Minibinder design against EIICBA-Mtl

EIICBA-Mtl is a mannitol-specific component of the bacterial phosphotransferase system for sugar uptake. The target here comes from Eubacteriales and may be a single domain of the protein. Its site is formed mostly by helices and loops, and combines hydrophobic side chains with polar and charged ones.

Target sequence: METIGLYTNQTLLLTGAEAKNEEEIIRLLAGKALEQGLIEPEFITAVLAREKEYPTGLPTAVPIAIPHIHDGCLKSFFSMAVLKEPVSFKCMGDPDETVDAPLVFLFGITDPSYQTAVLKKFSTIFQDEEVLQRLKDMTDPEELMHQMKELLDTYLVTE

Starting binder, 69 residues in three helices: NEEEEEKREYLIDILLAITHVGNYVKRNNDEEVKKIYEKIKKYFEEGNYEETRKALKEAFALIKERRRQ

Predicted starting complex, target first:
Amino acid sequence: METIGLYTNQTLLLTGAEAKNEEEIIRLLAGKALEQGLIEPEFITAVLAREKEYPTGLPTAVPIAIPHIHDGCLKSFFSMAVLKEPVSFKCMGDPDETVDAPLVFLFGITDPSYQTAVLKKFSTIFQDEEVLQRLKDMTDPEELMHQMKELLDTYLVTE
Amino acid sequence: NEEEEEKREYLIDILLAITHVGNYVKRNNDEEVKKIYEKIKKYFEEGNYEETRKALKEAFALIKERRRQ
């Protein structure tokens, strides 16, 4: 049964993550989703290609990147990384510019009509400097999971 | 089906693009983009995704132009 919300679990929420570039961090996050049966390998190829063509970096007060795709997604989910050092992403709508993103959110969406409400909550989160700063400062994956559960409430699905 | 696939792509990308414009408006004193942002939110809530996309394109163009100044 398709659920309203996005699946995640503590192992999909990384703190202190290290990556040299956008491809590395996307592969790290997607790799964990692959291990858990949330995606097919084609998801990884597709999301990397999409990021190159339609970059997702946002020059928010705490910069973020939001790689996402539906191809090869078996269950709607999100994963995220708090990076030890920010990673450069090209800017959404302006690929000649970059942001140094300390926060990366990977989304796999099978049917956005079921996930519209949770995506609106993420839109609010991404516009809230205090929330983004709190997330950026997380060092404990368990605390990060608890924070995300507080922010998403019933729209965070763990089963 | 082609319509369902378009709808799927539009909703995700539209929400993220609205986020981008919203962040710009929150951080900048730009009345012109702010007025467009209010139209974007209205069209989106009405389910008028065609007009939402048109207004987003206008907002992105202005943001890009002003970033280069």
């Amino acid at each position: 049964m398709e659920t309203i919300g996005l699946y995640t679990n503590q192992t999909l929420l990384l703190t202190g993550a290290e990556a040299k570039n956008e491809e590395e961090i996307i592969r790290l996050l997607a790799g964990k989703a692959l291990e858990q049966g949330l995606i097919e390998p084609e998801f990884i190829t597709a999301v990397l290609a999409r990021e190159k063509e339609y970059p997702t970096g946002l020059p928010t007060a705490v910069p973020i990147a939001i790689p996402h795709i539906h191809d090869g997604c078996l269950k709607s989910f999100f994963s995220m990384a708090v990076l030890k050092e920010p990673v450069s992403f090209k800017c959404m709508g302006d690929p000649d510019e970059t942001v140094d993103a300390p926060l990366v959110f990977l989304f796999g969406i099978t049917d956005p009509s079921y996930q519209t409400a949770v995506l609106k909550k993420f839109s609010t989160i991404f516009q809230d400097e205090e929330v983004l700063q709190r997330l950026k400062d997380m060092t404990d994956p368990e605390e990060l999971m608890h924070q995300m559960k507080e922010l998403l409430d019933t729209y965070l699905v763990t089963e | 089906n082609e319509e369902e696939e378009e709808k799927r792509e539009y909703l995700i990308d539209i929400l993220l693009a609205i986020t981008h414009v919203g962040n710009y408006v929150k951080r900048n004193n730009d009345e012109e983009v702010k007025k467009i942002y209010e139209k974007i939110k209205k069209y989106f809530e009405e389910g008028n995704y065609e007009e939402t996309r048109k207004a987003l394109k206008e907002a992105f163009a202005l943001i890009k132009e002003r970033r280069r100044q």

Helix 1 of the binder lays Ile12, Leu15 and Leu16 against a patch formed by target Ile66, His68, Leu119 and Phe126. Helix 2 reaches target Lys120 and Gln127, and helix 3 meets the target loop from Met92 to Asp94. All structures and binding effects described here are computed estimates, which only experiments could confirm.

Mutations are always in the binder. Each variant is built on and compared with the template, meaning the best design so far.

Variant 1. Three mutations in helix 1, glutamate 9 to histidine, aspartate 13 to tyrosine and leucine 16 to phenylalanine, make the modelled interaction weaker. His9 gains hydrogen bonds to target Arg50 and Asp71, and Phe16 reaches target Phe107 and Phe122. Tyr13 lies against target Tyr54, His68 and Met92, but cannot keep the aspartate's salt bridge to target Arg50. Binder Lys26 and Phe44 also lose contacts. The new packing may not repay the lost charge pair, and the starting design remains the template.

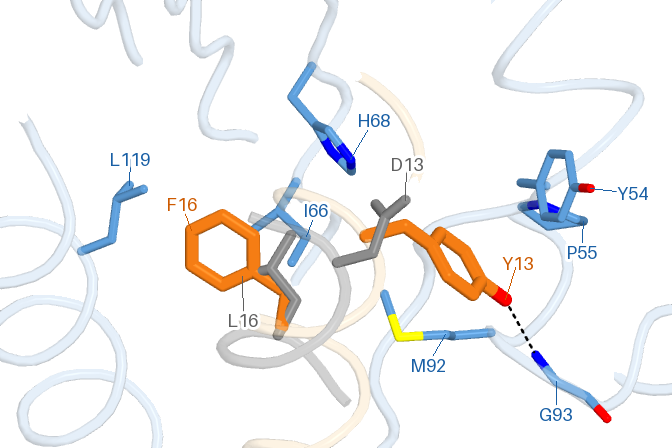
Leucine 16 to phenylalanine and aspartate 13 to tyrosine near target Tyr54, Ile66 and His68, with old side chains gray, new ones orange and target residues blue. Throughout, dashed lines are the polar contacts of just the one model drawn; the text follows the consensus of the predictions, so the two can differ.

Variant 2. Isoleucine 12 to lysine, tyrosine 37 to histidine and phenylalanine 60 to methionine, one in each helix, bring a large predicted loss. The variant cannot be placed reliably on the target, so only the old contacts offer clues. Ile12 sits against target His68 and Leu119, where burying a charge is probably costly. Tyr37's hydrogen bond to target Gln127 and Phe60's contact with target Met92 are also at stake.

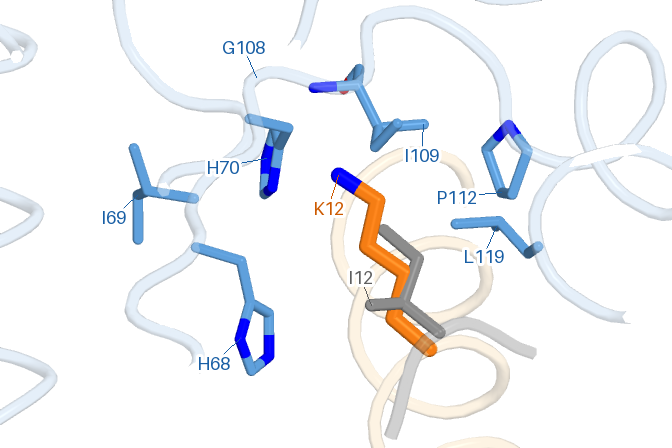
Isoleucine 12 to lysine, overlaid on the template's pose, beside target His68, Ile109 and Leu119.

Variant 3. Combining arginine 8 to leucine, alanine 17 to lysine, arginine 27 to alanine and tyrosine 37 to arginine is expected to reduce affinity sharply. Its binding geometry is uncertain. Ala27 cannot supply the arginine's hydrogen bond to the backbone of target Pro59, and Lys17 may crowd target Met92, which the alanine only grazes. No one mutation can be singled out.

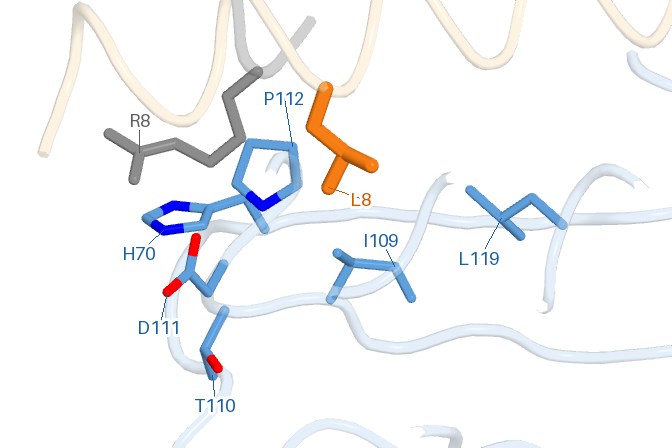
Arginine 8 to leucine near target Ile109, Asp111 and Pro112.

Variant 4. With arginine 8 to glutamine, asparagine 23 to glutamine, arginine 27 to tyrosine and phenylalanine 60 to leucine, the modelled interaction gets weaker. In the template, Asn23 and Arg27 hydrogen-bond to the target backbone at Phe126 and Pro59, respectively. Such bonds depend on side-chain reach and may be disturbed, though the new arrangement is too uncertain to tell.

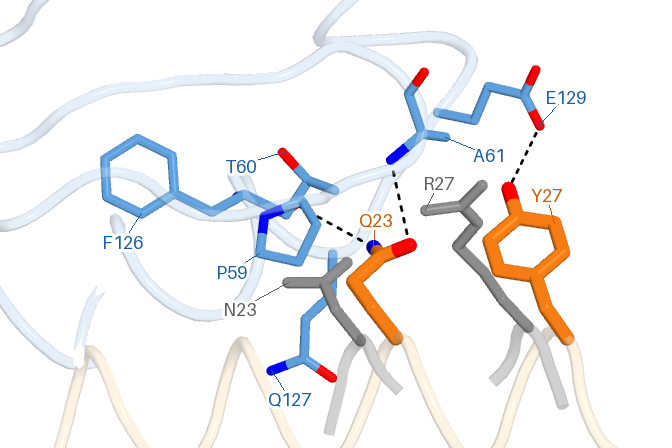
Asparagine 23 to glutamine and arginine 27 to tyrosine near target Pro59, Thr60 and Phe126.

Variant 5. A large predicted loss follows leucine 16 to methionine, lysine 26 to alanine, phenylalanine 44 to tyrosine and glutamate 45 to tyrosine. No dependable pose emerges. The mutations remove the groups behind Glu45's salt bridge with target Lys120 and Lys26's hydrogen bond to the backbone of target Gln127. The more flexible methionine may also fit less well against target Ile66 and Phe126.

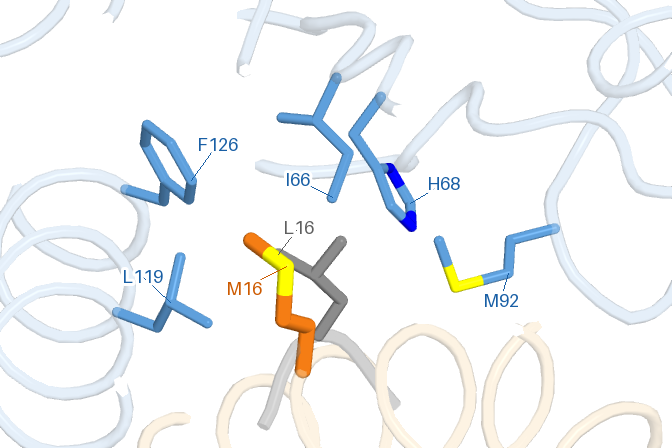
Leucine 16 to methionine among target Ile66, His68 and Phe126.

Variant 6. Aspartate 13 to leucine, threonine 19 to serine, histidine 20 to isoleucine and lysine 64 to tyrosine are expected to reduce affinity greatly. The new contacts cannot be assigned with confidence. Leucine can make neither Asp13's salt bridge to target Arg50 nor its side-chain hydrogen bond to target His68, which is one plausible cause. Altered packing where binder His20 meets target Leu58 and Pro59 is another.

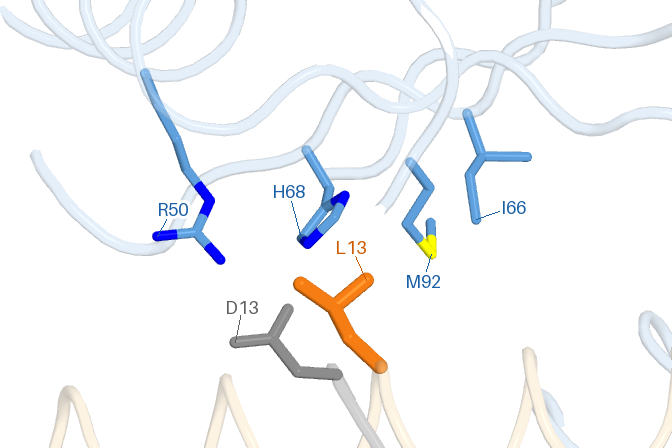
Aspartate 13 to leucine beside target Arg50 and His68.

Variant 7. Arginine 8 to alanine, isoleucine 12 to valine and aspartate 13 to arginine leave the modelled interaction much weaker. Although the pose is unresolved, Arg13 would put a positive charge opposite target Arg50, presumably turning attraction into repulsion. Val12 also offers less surface to target Leu119. The starting design is still the template.

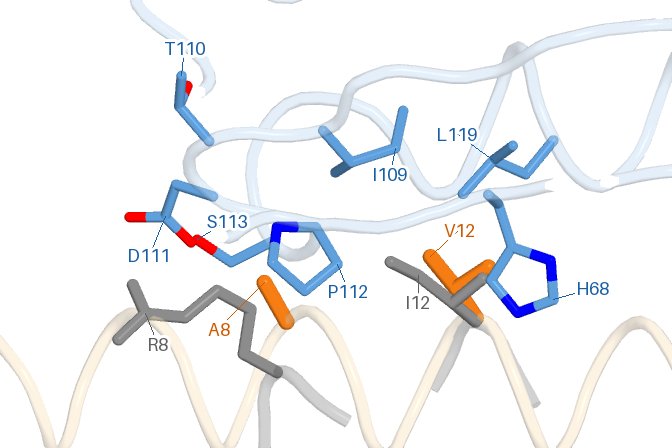
Isoleucine 12 to valine and arginine 8 to alanine, overlaid on the template's pose, near target His68, Pro112 and Leu119.

Variant 8. Isoleucine 12 to leucine, threonine 19 to valine and lysine 35 to arginine bring a large predicted gain. Leu12 keeps its contacts with target His68 and Leu119 and also reaches target Phe107. Val19 gives up the threonine's hydrogen bond to target Ser123 and nestles among target Leu58, Ser123 and Gln127. Binder Asn23 gains a hydrogen bond to the backbone of target Pro59, while Arg35 in helix 2 makes no lasting contact. A better hydrophobic fit along helix 1 is the likely explanation, though the individual effects are not separated. This variant becomes the template.

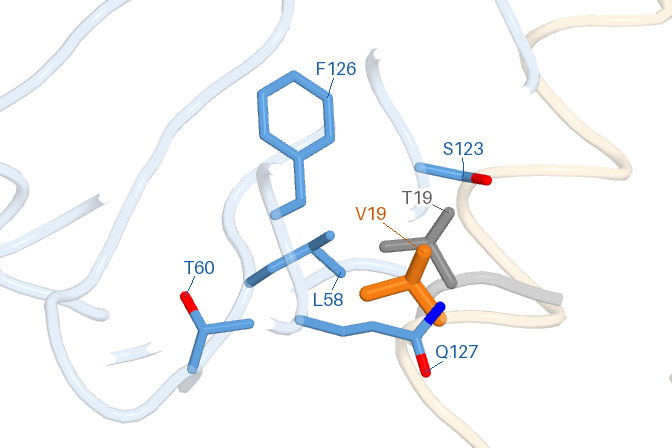
Threonine 19 to valine among target Leu58, Ser123, Phe126 and Gln127.

Variant 9. The modelled interaction gets weaker or stronger only as a whole.

Variant 9. Asparagine 23 to alanine, asparagine 48 to arginine and lysine 64 to alanine are expected to reduce affinity. Ala23 still touches target Thr60 but loses the hydrogen bond to the backbone of target Pro59, which may account for the result. Ala64 also drops the lysine's contact with target Asp94, and binder Phe60 leaves target Met92. Binder position 48, in a loop, has no stable target contact before or after.

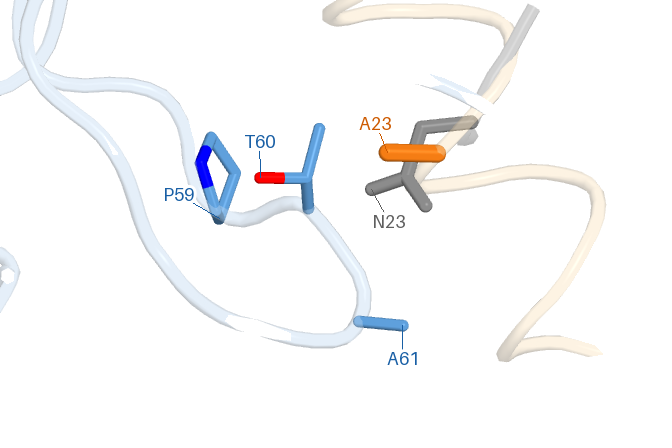
Asparagine 23 to alanine beside target Pro59, Thr60 and Ala61.

Variant 10. With glutamate 9 to valine, histidine 20 to lysine and asparagine 23 to alanine, the modelled interaction gets weaker. Lys20 gives up contact with target Pro59 but forms a salt bridge with target Asp94 and a hydrogen bond to the backbone of target Met92. Val9 finds no consistent partner. As in variant 9, Ala23 lacks the bond to target Pro59 and binder Phe60 loses packing, which suggests that these contacts matter more than the added charge pair.

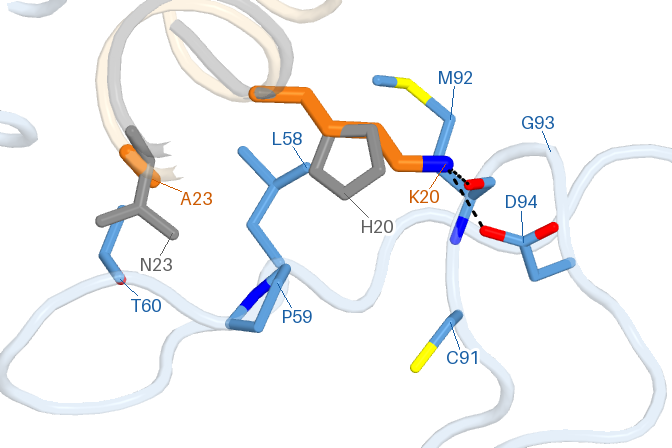
Histidine 20 to lysine and asparagine 23 to alanine near target Pro59, Met92 and Asp94.

Variant 11. Arginine 8 to alanine, glutamate 9 to valine, alanine 17 to glycine and glycine 22 to alanine, all in helix 1, are expected to enhance affinity. Neither Arg8 nor Glu9 engages the target steadily in the template. Ala8 now fits against target Ile109 and Pro112, and Val9 against target Ile69 and His70, so compact nonpolar side chains seem to let the helix settle onto these loops. Gly17 and Ala22 only brush the target, and binder Glu45 loses its salt bridge to target Lys120. All four mutations pass into the template.

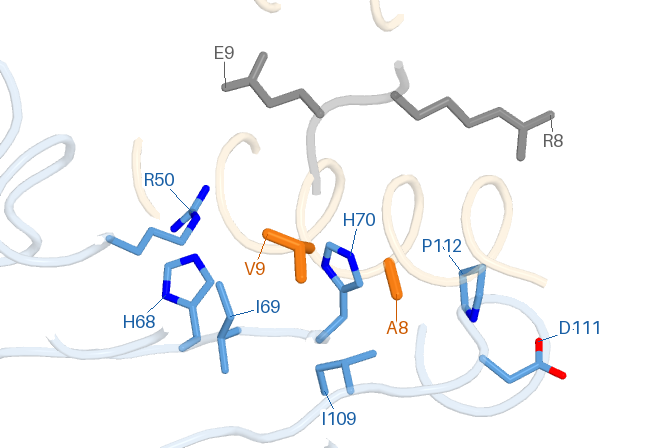
Arginine 8 to alanine and glutamate 9 to valine near target Ile69, His70, Ile109 and Pro112, with the old binder overlaid on the new pose.

Variant 12. Lysine 7 to serine, tyrosine 10 to phenylalanine and histidine 20 to lysine leave predicted affinity about the same. Lys20 preserves the histidine's contact with target Leu58 and its hydrogen bond to the backbone of target Met92, while binder positions 7 and 10 hardly engage the target. This tolerance points further toward Ala23 as the problem in variant 10. The template is unchanged.

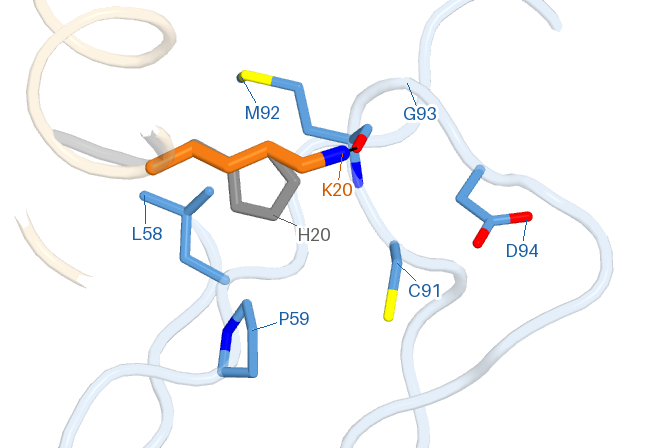
Histidine 20 to lysine near target Leu58, Pro59 and Met92.

Variant 13. Glutamate 4 to serine, alanine 8 to serine and phenylalanine 44 to glycine make the modelled interaction much weaker. Ser4 stays peripheral, Ser8 retains target Pro112 but loses target Ile109, and binder Val9 comes away from target Ile69. Gly44 removes the ring that rests on target Lys120. Since glycine also tends to destabilize helices, the damage may extend to helix 2 itself.

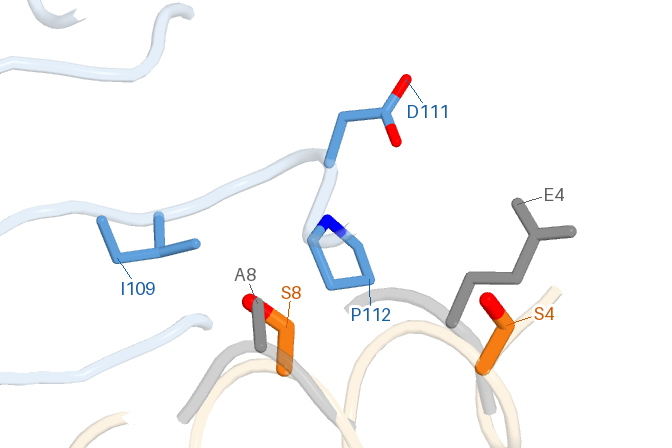
Alanine 8 to serine and glutamate 4 to serine near target Ile109, Asp111 and Pro112.

Variant 14. Glutamate 5 to asparagine, glutamate 6 to valine and lysine 41 to leucine give no clear predicted gain or loss. Asn5 lies against target His70 and Thr110 as the glutamate does, Val6 skims target His70, and Leu41 has no regular partner. A new salt bridge from binder Arg68 to target Asp94 may offset Val9's lost contact with target Ile69. The mutations are not kept.

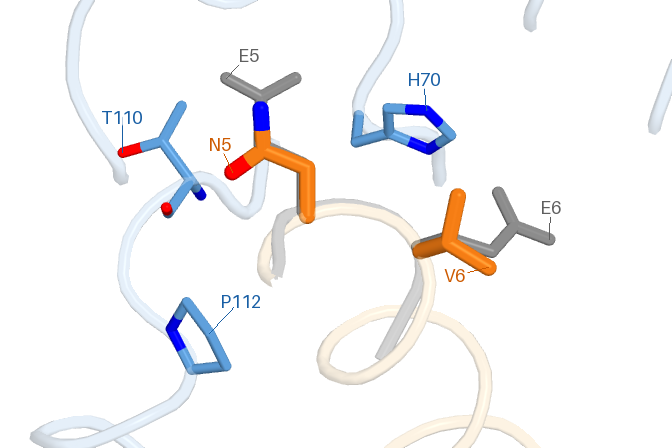
Glutamate 5 to asparagine and glutamate 6 to valine beside target His70 and Thr110.

Variant 15. With tyrosine 10 to phenylalanine, lysine 39 to glutamate and lysine 64 to alanine, the modelled interaction holds roughly steady. Binder positions 10 and 39 make no lasting target contact, and Ala64 still touches target Asp94. The lysine's charge therefore appears dispensable here. The template stays as it is.

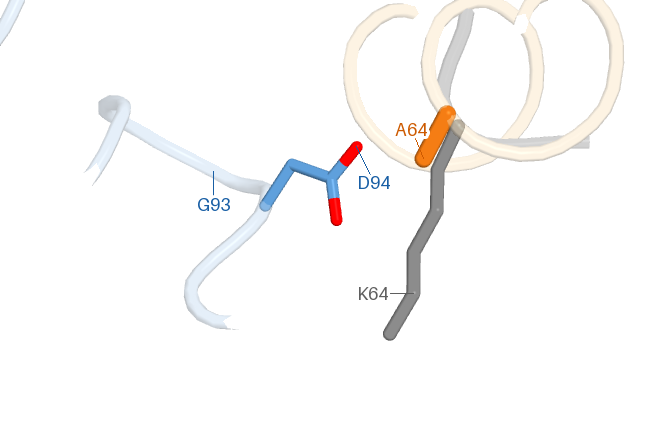
Lysine 64 to alanine beside target Gly93 and Asp94.

Variant 16. Arginine 53 to aspartate, leucine 62 to valine and lysine 64 to alanine, all in helix 3, yield a predicted gain. Ala64 again keeps the contact with target Asp94. Over in helix 1, Ala8 adds contacts with target Thr110 and Asp111, and Leu12 with target Ile109. Because variant 15 also carries Ala64, an indirect effect of Asp53 or Val62 is plausible, but neither engages the target steadily and their contacts do not explain the result. This variant becomes the template.

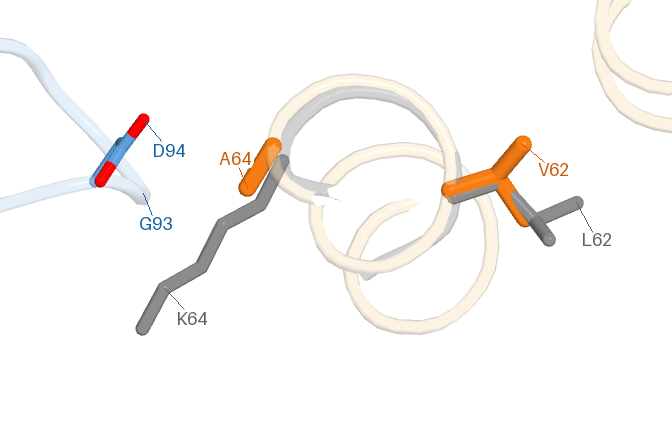
Lysine 64 to alanine and leucine 62 to valine, with target Gly93 and Asp94.

Variant 17. Leucine 16 to glutamine, histidine 20 to methionine, asparagine 23 to arginine and lysine 26 to serine are expected to reduce affinity sharply. The complex cannot be modelled with confidence. Gln16 would put a polar amide among target Ile66, Met92 and Phe126, probably an unfavorable exchange. The other mutations replace side chains that hydrogen-bond to the target backbone at Met92, Pro59 and Gln127.

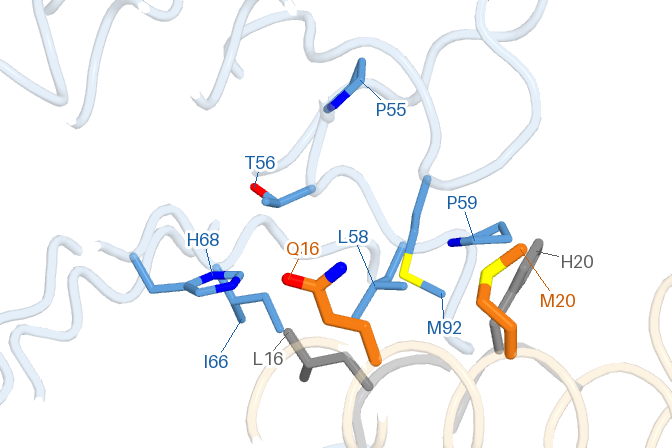
Leucine 16 to glutamine and histidine 20 to methionine near target Leu58, Pro59, Ile66 and Met92.

The best design overall is variant 16, which carries the mutations of variants 8 and 11 along with its own and shows a large predicted gain over the start.

Final binder sequence: NEEEEEKAVYLLDILLGIVHVANYVKRNNDEEVKRIYEKIKKYFEEGNYEETDKALKEAFAVIAERRRQ

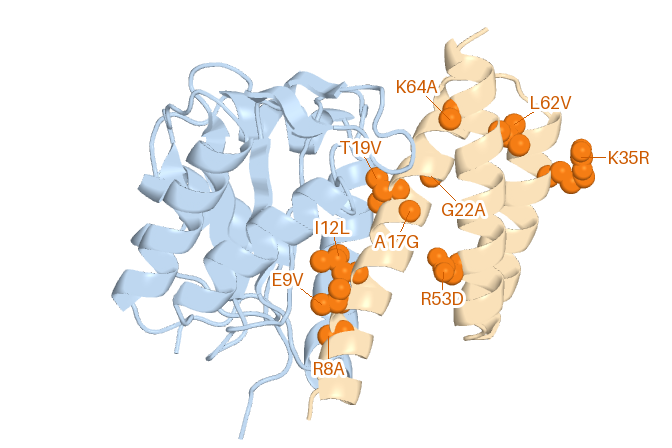
The final complex, with the target pale blue, the binder pale orange and the side chains that differ from the start as orange spheres.

The predictions favor an interface carried by a largely aliphatic face of helix 1. They prefer a small Ala8 against the target's Ile109 to Pro112 segment, Val9 on target Ile69 and His70, and Leu12 reaching target Phe107. Leu15, Leu16 and Val19 continue this face across target Leu119, Ile66, Phe126 and Leu58. The binder's aromatic Phe44 and Phe60 flank it, resting on target Lys120 and Met92.

The favored designs also keep specific polar contacts: an acidic Asp13 for target Arg50 and His68, and hydrogen bonds from His20, Asn23 and Lys26 to the target backbone. Lysine appears acceptable at binder position 20, and alanine suffices at 64. The predictions argue against replacing binder Asp13, Leu16 or Asn23, putting a charge at position 12, or removing the ring at 44, although each of these cautions is inferred from variants with several mutations.